# Side-chain swaps in a minibinder against a lipocalin-like protein

The target is a lipocalin-like domain-containing protein from Chryseobacterium.

Target sequence: MSTIDKNILKNGSLPTDANDSIDLMSKSFVAHESVVIDITPLKCRNTLKGIILENENKQFARFLWQKNTLPDGTAKTGYFKESVNELGVTIAHNEGSITITNGGASQYLKAELKV

Starting binder: QLLRYFFADPNFPLTLEEIRSDLRFASRWLKQDLEYRAKKKGVTLTRQDKEEVASTYSDGFKVSSPELAEEIISQ

Folding the sequences together gives this model.
């Protein structure tokens, strides 16, 4: 209980997937910094919906997961397609790893996967 | 051929319920995204604006399983 706050309790219990969300990372990024996160252990390949990021100023970005990615016949397991991006970030996916890149000014980013 | 079209990764095929869940989620995000863009512009979106947003969401739907998508939509 000591690590749970009102917002987490409002959204259900932390990491039981009651809210279809997984906390992916929270950290400060300098401009142009990248982080690579392996999401294979989350076993969410078929349930992954997207990723939402928020900074310390309540600006946000939303990327929708696309499972069938390329009409040219190139096989890929999916990619994150941008829908809203106030943060200047990019999200890449390659073989179960997510790369979050801060193309904007230094900011604190919290990222959640929707599954 | 059709099996390849339905599944981008044949080692991890989608069930019908997983496809339905994706479509419901994408529909919610599409609506929220349209509302957000209209609010930012302060005006009604143009037809081109709406088509651009919709194509983002429809590509994953139509390319993944057009026959199954037609079946789901008809329900």
């Amino acid at each position: 209980m000591s690590t749970i706050d009102k917002n987490i309790l409002k959204n259900g219990s932390l990491p039981t997937d009651a809210n279809d969300s997984i906390d992916l990372m929270s950290k400060s990024f300098v401009a142009h910094e990248s982080v690579v996160i392996d999401i294979t252990p989350l076993k969410c390949r078929n349930t992954l919906k997207g990723i939402i990021l928020e900074n310390e100023n309540k600006q946000f970005a939303r990327f929708l997961w696309q499972k069938n990615t390329l009409p040219d016949g190139t096989a890929k397991t999916g990619y994150f397609k941008e829908s809203v991006n106030e943060l200047g970030v990019t999200i890449a996916h390659n073989e179960g790893s997510i790369t979050i890149t801060n193309g904007g000014a230094s900011q604190y980013l919290k990222a959640e996967l929707k599954v | 051929q059709l099996l390849r079209y339905f599944f981008a990764d044949p080692n991890f095929p989608l069930t019908l319920e997983e496809i339905r869940s994706d479509l419901r989620f994408a529909s919610r995000w599409l609506k929220q995204d349209l509302e957000y863009r209209a609010k930012k512009k302060g005006v009604t979106l143009t037809r081109q604006d709406k088509e651009e947003v919709a194509s983002t969401y429809s590509d994953g739907f139509k390319v993944s399983s057009p026959e199954l998508a037609e079946e789901i939509i008809s329900q």

All structures and effects below are computed predictions, not measurements, and real binding may differ.

## The binder's loops and second helix

The first variant carries K62->G, at a binder loop lysine with no stable target contact. It is predicted to bind much more tightly than the start and becomes the reference, the design on which later swaps are made and judged. Glycine makes no contact either, but binder Q32 and T56 now rest against target R62 and L64, respectively, while binder W29 leaves target G50. Glycine's backbone freedom may let the helices settle differently.

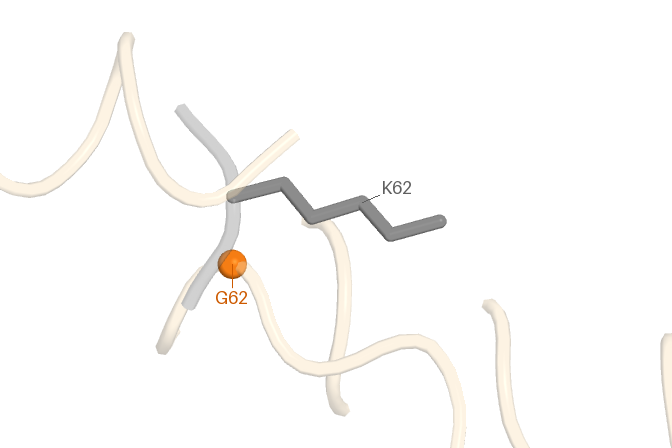
K62->G, with the old side chain gray and the new residue orange; target residues, otherwise blue, are too distant to appear. Each close-up shows one of several predicted models, with close polar atoms joined by dashes; the text follows the consensus of the predictions, so the two can differ.

Y5->R replaces a loop tyrosine that grazes target K67. The predicted effect is strongly negative, and the swap is dropped. The variant cannot be placed reliably on the target, so the cause is unclear.

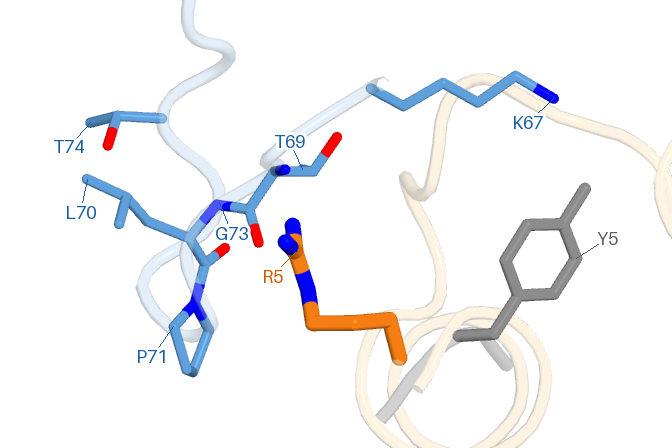
Y5->R overlaid on the earlier pose, near target K67, T69 and L70.

K50->Y changes a second-helix lysine that makes no lasting contact. This variant is predicted to bind more tightly and becomes the reference. The tyrosine also stays off the target, suggesting an indirect effect. The binder shifts: its F12 gains a backbone hydrogen bond to target N46, and its A26 and W29 meet target L64 and G50, while its E18 and F25 release target N46 and K114.

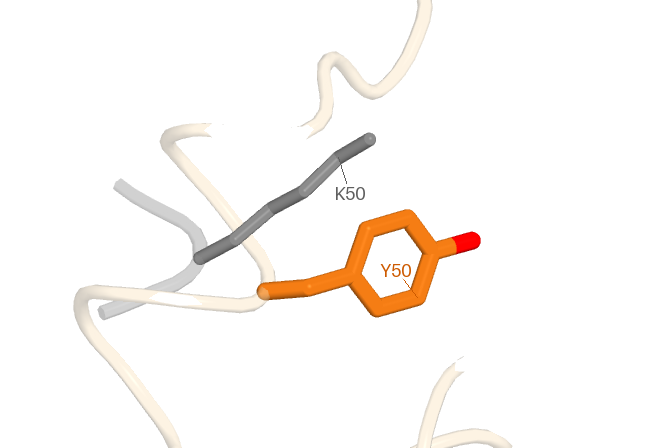
K50->Y, with no target residue close enough to draw.

F7->S removes a loop ring that lies against target N68. The swap is predicted to be very harmful and is not kept. Serine only brushes target T69, and the shifted binder loses both the F12 hydrogen bond and the salt bridge from its K40 to target E86. These wider changes may matter more than the ring itself.

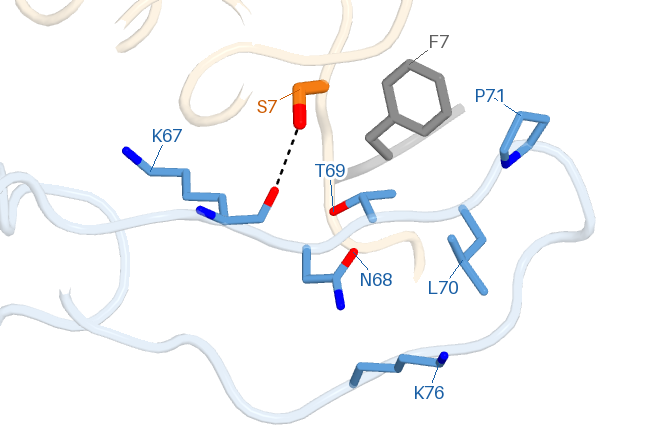
F7->S beside target K67, N68 and T69.

P13->Y replaces a loop proline in faint contact with target N46. The variant is predicted to bind far more weakly, so proline stays. Tyrosine touches N46 just as faintly, but the binder moves, and its A26 and W29 lose target L64 and F63. Proline's rigidity may hold the loop in a useful shape.

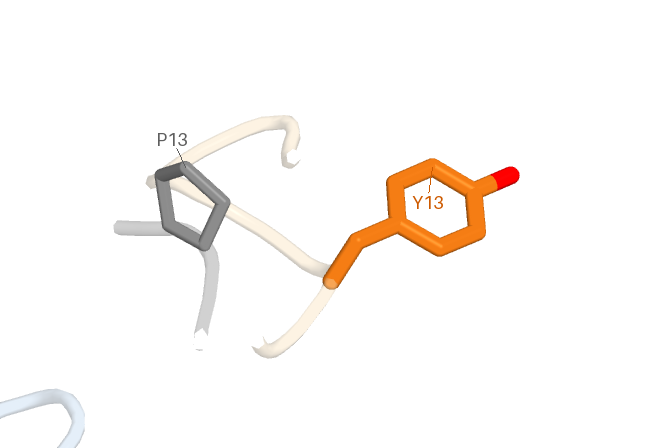
P13->Y, with no target residue in drawing range.

## The first helix and the loop before it

R37->L removes a first-helix arginine that hydrogen-bonds to the backbone of target S83. It is predicted to be harmless, and the reference stands. Leucine rests against target V84, so a nonpolar contact plausibly offsets the lost bond.

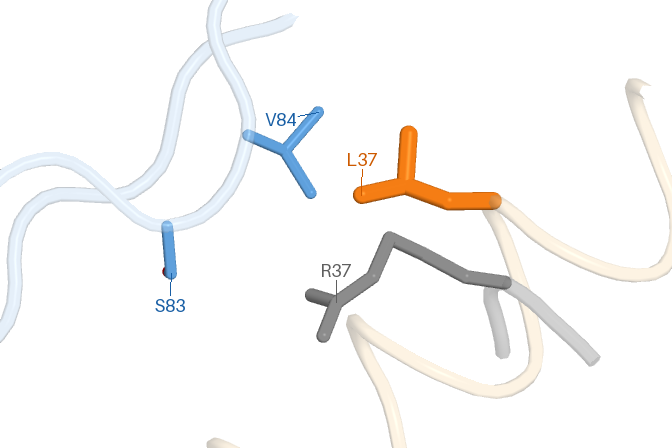
R37->L beside target S83 and V84.

D9->W alters a loop aspartate that skims target R45. The predicted effect is neutral, and the swap is set aside. The F12 hydrogen bond is lost and tryptophan finds no steady partner, so its large surface apparently goes unused.

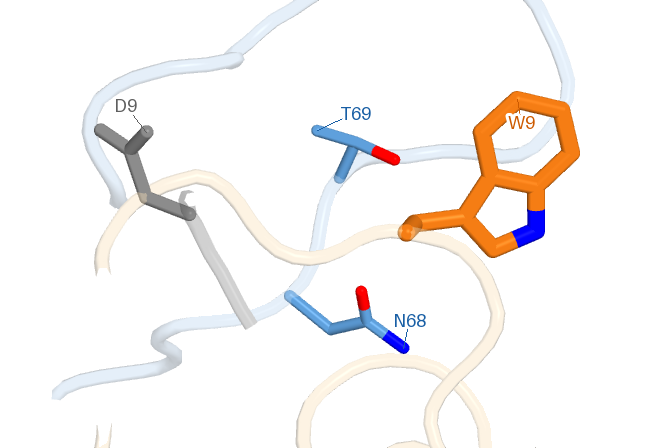
D9->W near target N68 and T69.

R37->E reverses the charge of the arginine bonded to target S83. Predicted binding is about the same, leaving the reference in place. Glutamate merely grazes target V84, which suggests that neither the positive charge nor the hydrogen bond is essential.

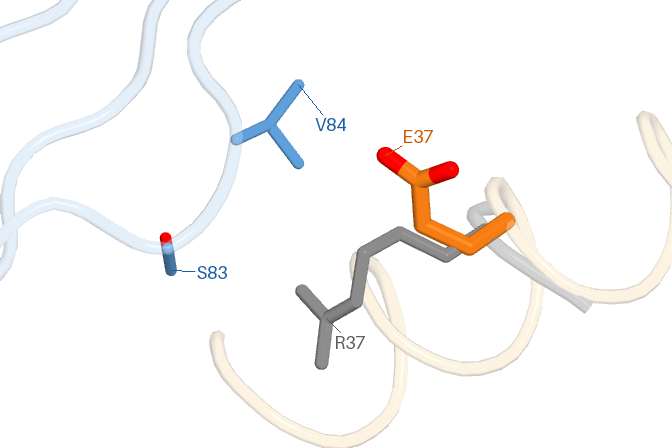
R37->E beside target S83 and V84.

F12->E replaces the loop residue that leans on target R45 and bonds through its backbone to target N46. The swap is predicted to be harmless but is not adopted. Glutamate forms a salt bridge with R45, probably trading one favorable interaction for another.

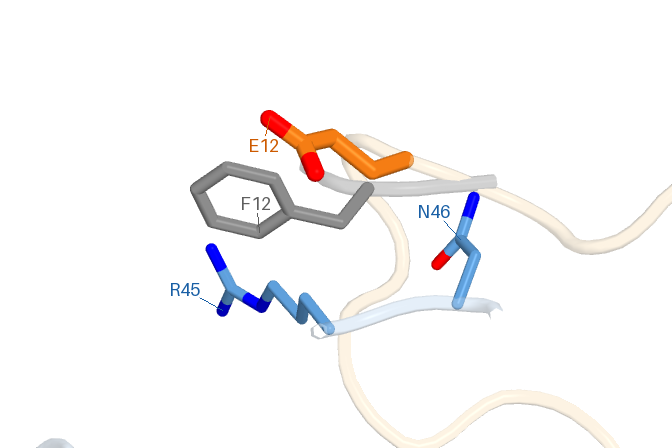
F12->E with target R45 and N46.

## The helical face and its edges

R24->K and Y57->A come together. Binder R24, in the first helix, has no stable contact, whereas Y57, in the second, lies against target L64 and K81 and makes backbone-mediated hydrogen bonds with target Q66 and E82. The pair is predicted to bind more weakly and is dropped. Neither new residue engages the target, and binder W29 loses its hydrogen bond to target S83. The missing ring is the likelier cause, though neither swap is tested alone.

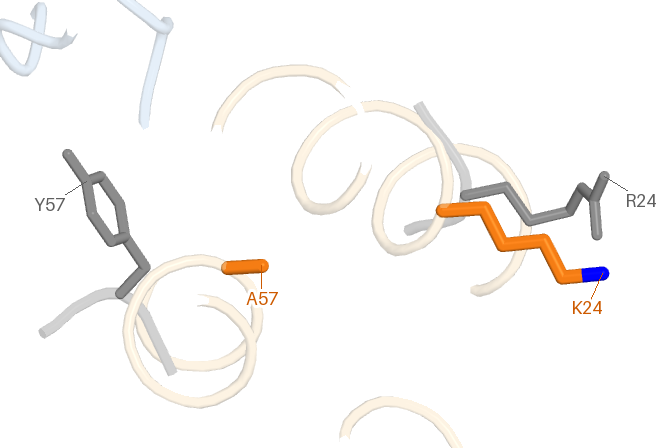
Y57->A and R24->K, with no target residue near enough to show.

A8->Y and L30->W enlarge a loop alanine that brushes target N68 and a first-helix leucine seated on target L64. The predicted effect is strongly negative, and neither is kept. Tyrosine reaches target K67 and makes a backbone hydrogen bond to target T69, while tryptophan stays on L64. However, binder Y57 and F61 both lose L64, and F61 also loses target Q66. The added bulk may displace the second helix, but the two swaps cannot be separated.

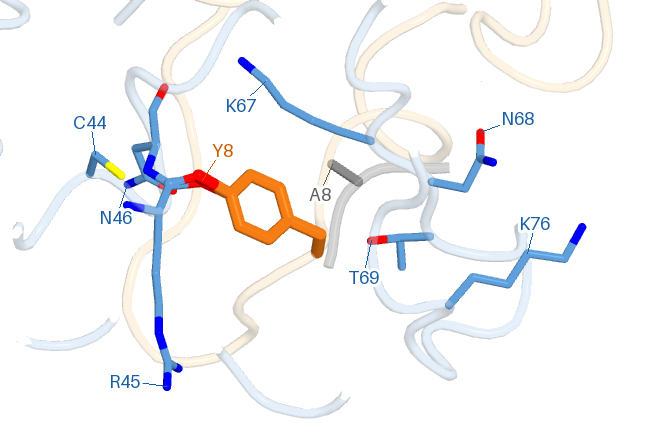
A8->Y near target K67, N68 and T69.

F7->N again replaces the ring on target N68. It is predicted to be harmless, and the reference is unchanged. Asparagine holds no steady contact, and binder F61 leaves target Q66. The ring therefore seems dispensable, and the local contacts do not explain why serine fares so much worse.

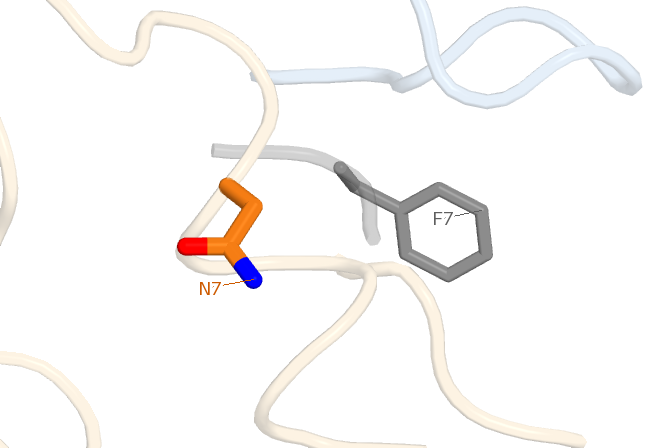
F7->N, with no target residue close enough to appear.

K39->S shortens a first-helix lysine without a stable partner. The predicted effect is neutral, so lysine remains. The pose shifts, but serine is equally unengaged, consistent with a position that contributes little.

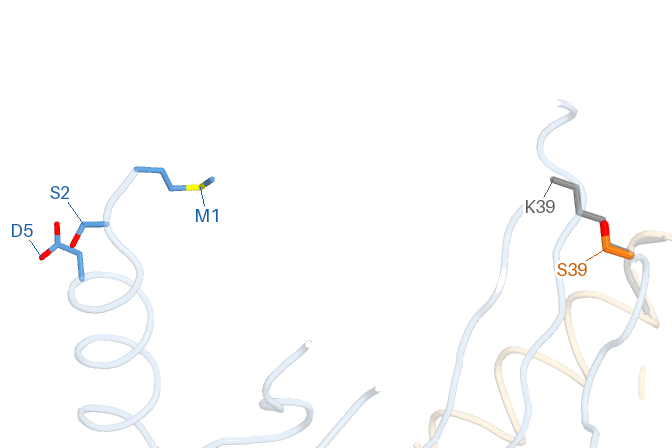
K39->S with target M1, S2 and D5.

R37->L is next paired with Y57->W, changing the arginine bonded to target S83 and the tyrosine contacting target L64, Q66, K81 and E82. The variant is predicted to bind more tightly, and both swaps enter the reference. Leucine meets target V84, tryptophan spreads across target L64, Q66, K81, E82 and S83, and binder F25 regains target L64 and K114. Since R37->L alone is neutral, the gain probably comes from the broader ring covering these strands, perhaps with help from the leucine.

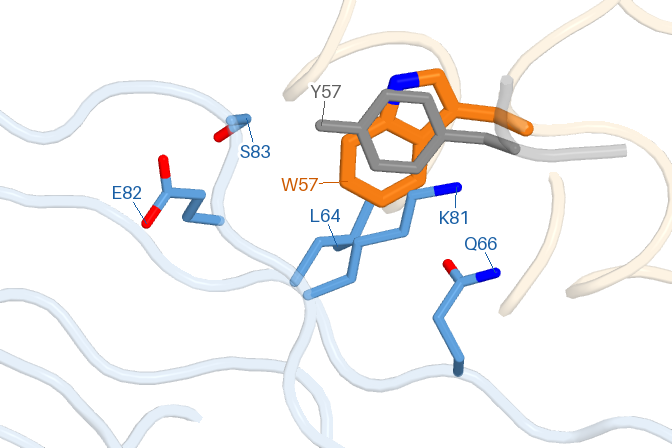
Y57->W against target L64, Q66, K81, E82 and S83.

## The flanking loop and polar helix positions

F6->L and D59->S change a loop phenylalanine with no steady contact and a second-helix aspartate that grazes target N68. Together they are predicted to be harmless, and neither is carried forward. Leucine gains a backbone hydrogen bond to target T69, serine still grazes N68, and binder L14 loses target K67. The gain and loss may cancel.

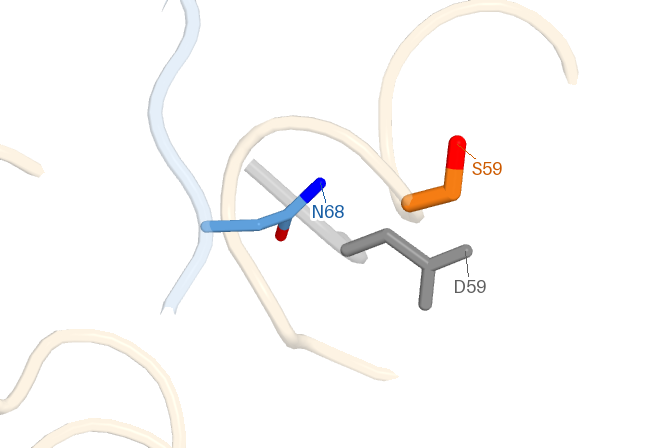
D59->S beside target N68.

F6->Q and F25->E replace that same loop residue and a first-helix ring lying on target K49, L64 and K114. Predicted binding hardly changes, and the reference holds. Glutamine makes no contact, and glutamate keeps only K49. Binder W29 extends to K49 and K114, possibly making up for the ring and for other losses, including the salt bridge from binder D22 to target K67.

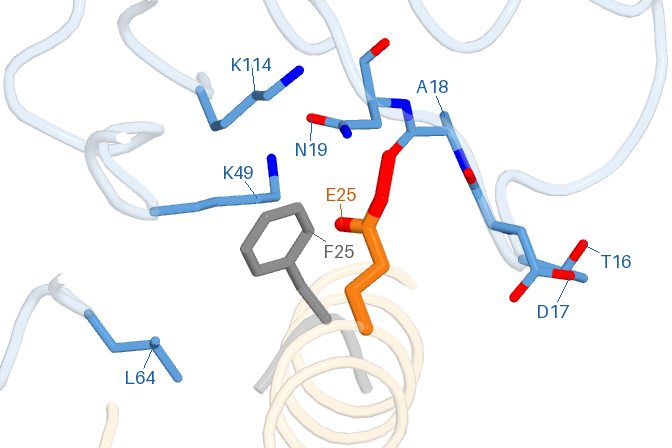
F25->E near target K49, L64 and K114.

F12->E and D59->S are combined, at residues that respectively rest on target R45 and skim target N68. The predicted effect is neutral, and the pair is set aside. Glutamate now makes a backbone hydrogen bond to target N46, serine stays near N68, and binder F25 loses target K114. Both swapped positions appear tolerant.

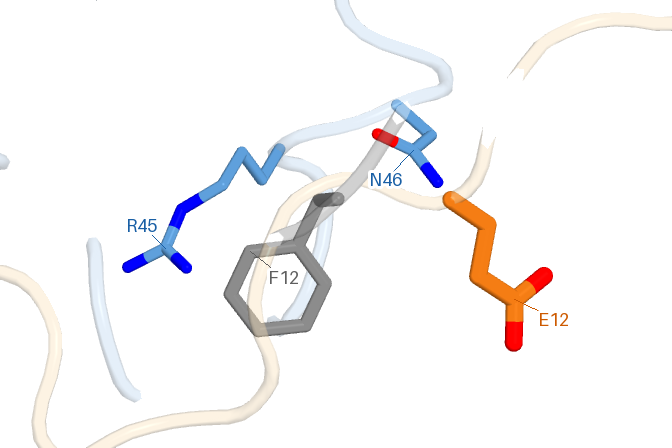
F12->E beside target R45 and N46.

A8->D and D33->L alter the loop alanine, now just touching target A75, and a first-helix aspartate. That aspartate sits against target R62, S83 and V84, with a salt bridge to R62 and a hydrogen bond to S83. The pair is predicted to be very harmful and is dropped. No reliable pose emerges. Leucine can make neither polar bond, which is a plausible cause, but the new charge at binder position 8 could also be responsible.

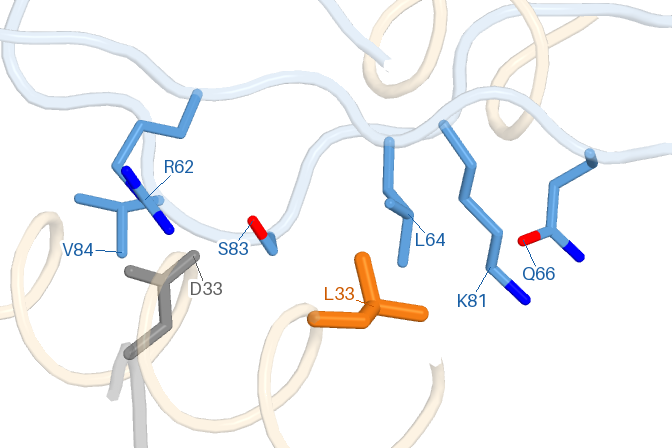
D33->L overlaid on the earlier pose, among target R62, S83 and V84.

R28->D reverses a first-helix charge that has no lasting partner. It is predicted to be harmless and is not adopted. Aspartate also stays free of the target. Binder Q32 loses its hydrogen bond to target R62, which suggests that this bond matters little.

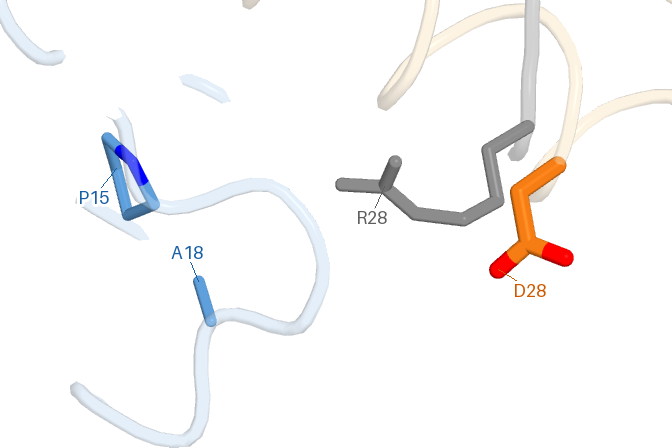
R28->D near target P15 and A18.

## The interface as a whole

The best design carries K62->G, K50->Y, R37->L and Y57->W, and is predicted to bind much more tightly than the start, with a confidently modelled interface.

Final binder: QLLRYFFADPNFPLTLEEIRSDLRFASRWLKQDLEYLAKKKGVTLTRQDYEEVASTWSDGFGVSSPELAEEIISQ

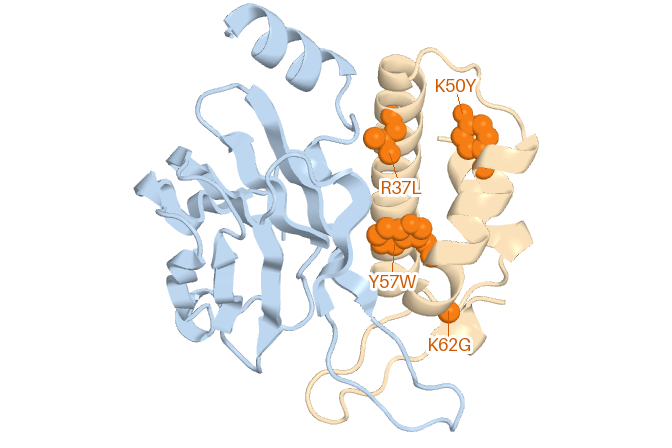
The final complex, with the target pale blue, the binder pale orange and side chains that differ from the start as orange spheres.

The predictions favor a binder that covers the strands around target L64 with nonpolar side chains: W29, L30, F61 and a large aromatic at position 57, preferably tryptophan. Polar partners border this patch, with binder D33 pairing with target R62 and S83, binder D22 with target K49 and K67, and binder Y36 and K40 with target E86. Most of these roles rest on modelled contacts rather than isolated swaps. Away from close contact, the predictions favor glycine at binder position 62, tyrosine at 50 and 5, and proline at 13.

Binder positions 6, 9, 12, 25, 28, 37, 39 and 59 tolerate the replacements tried, some only in pairs. The predictions argue against serine at 7, and against the paired swaps that strip the ring from 57, add bulk at 8 and 30, or charge position 8 while making 33 nonpolar.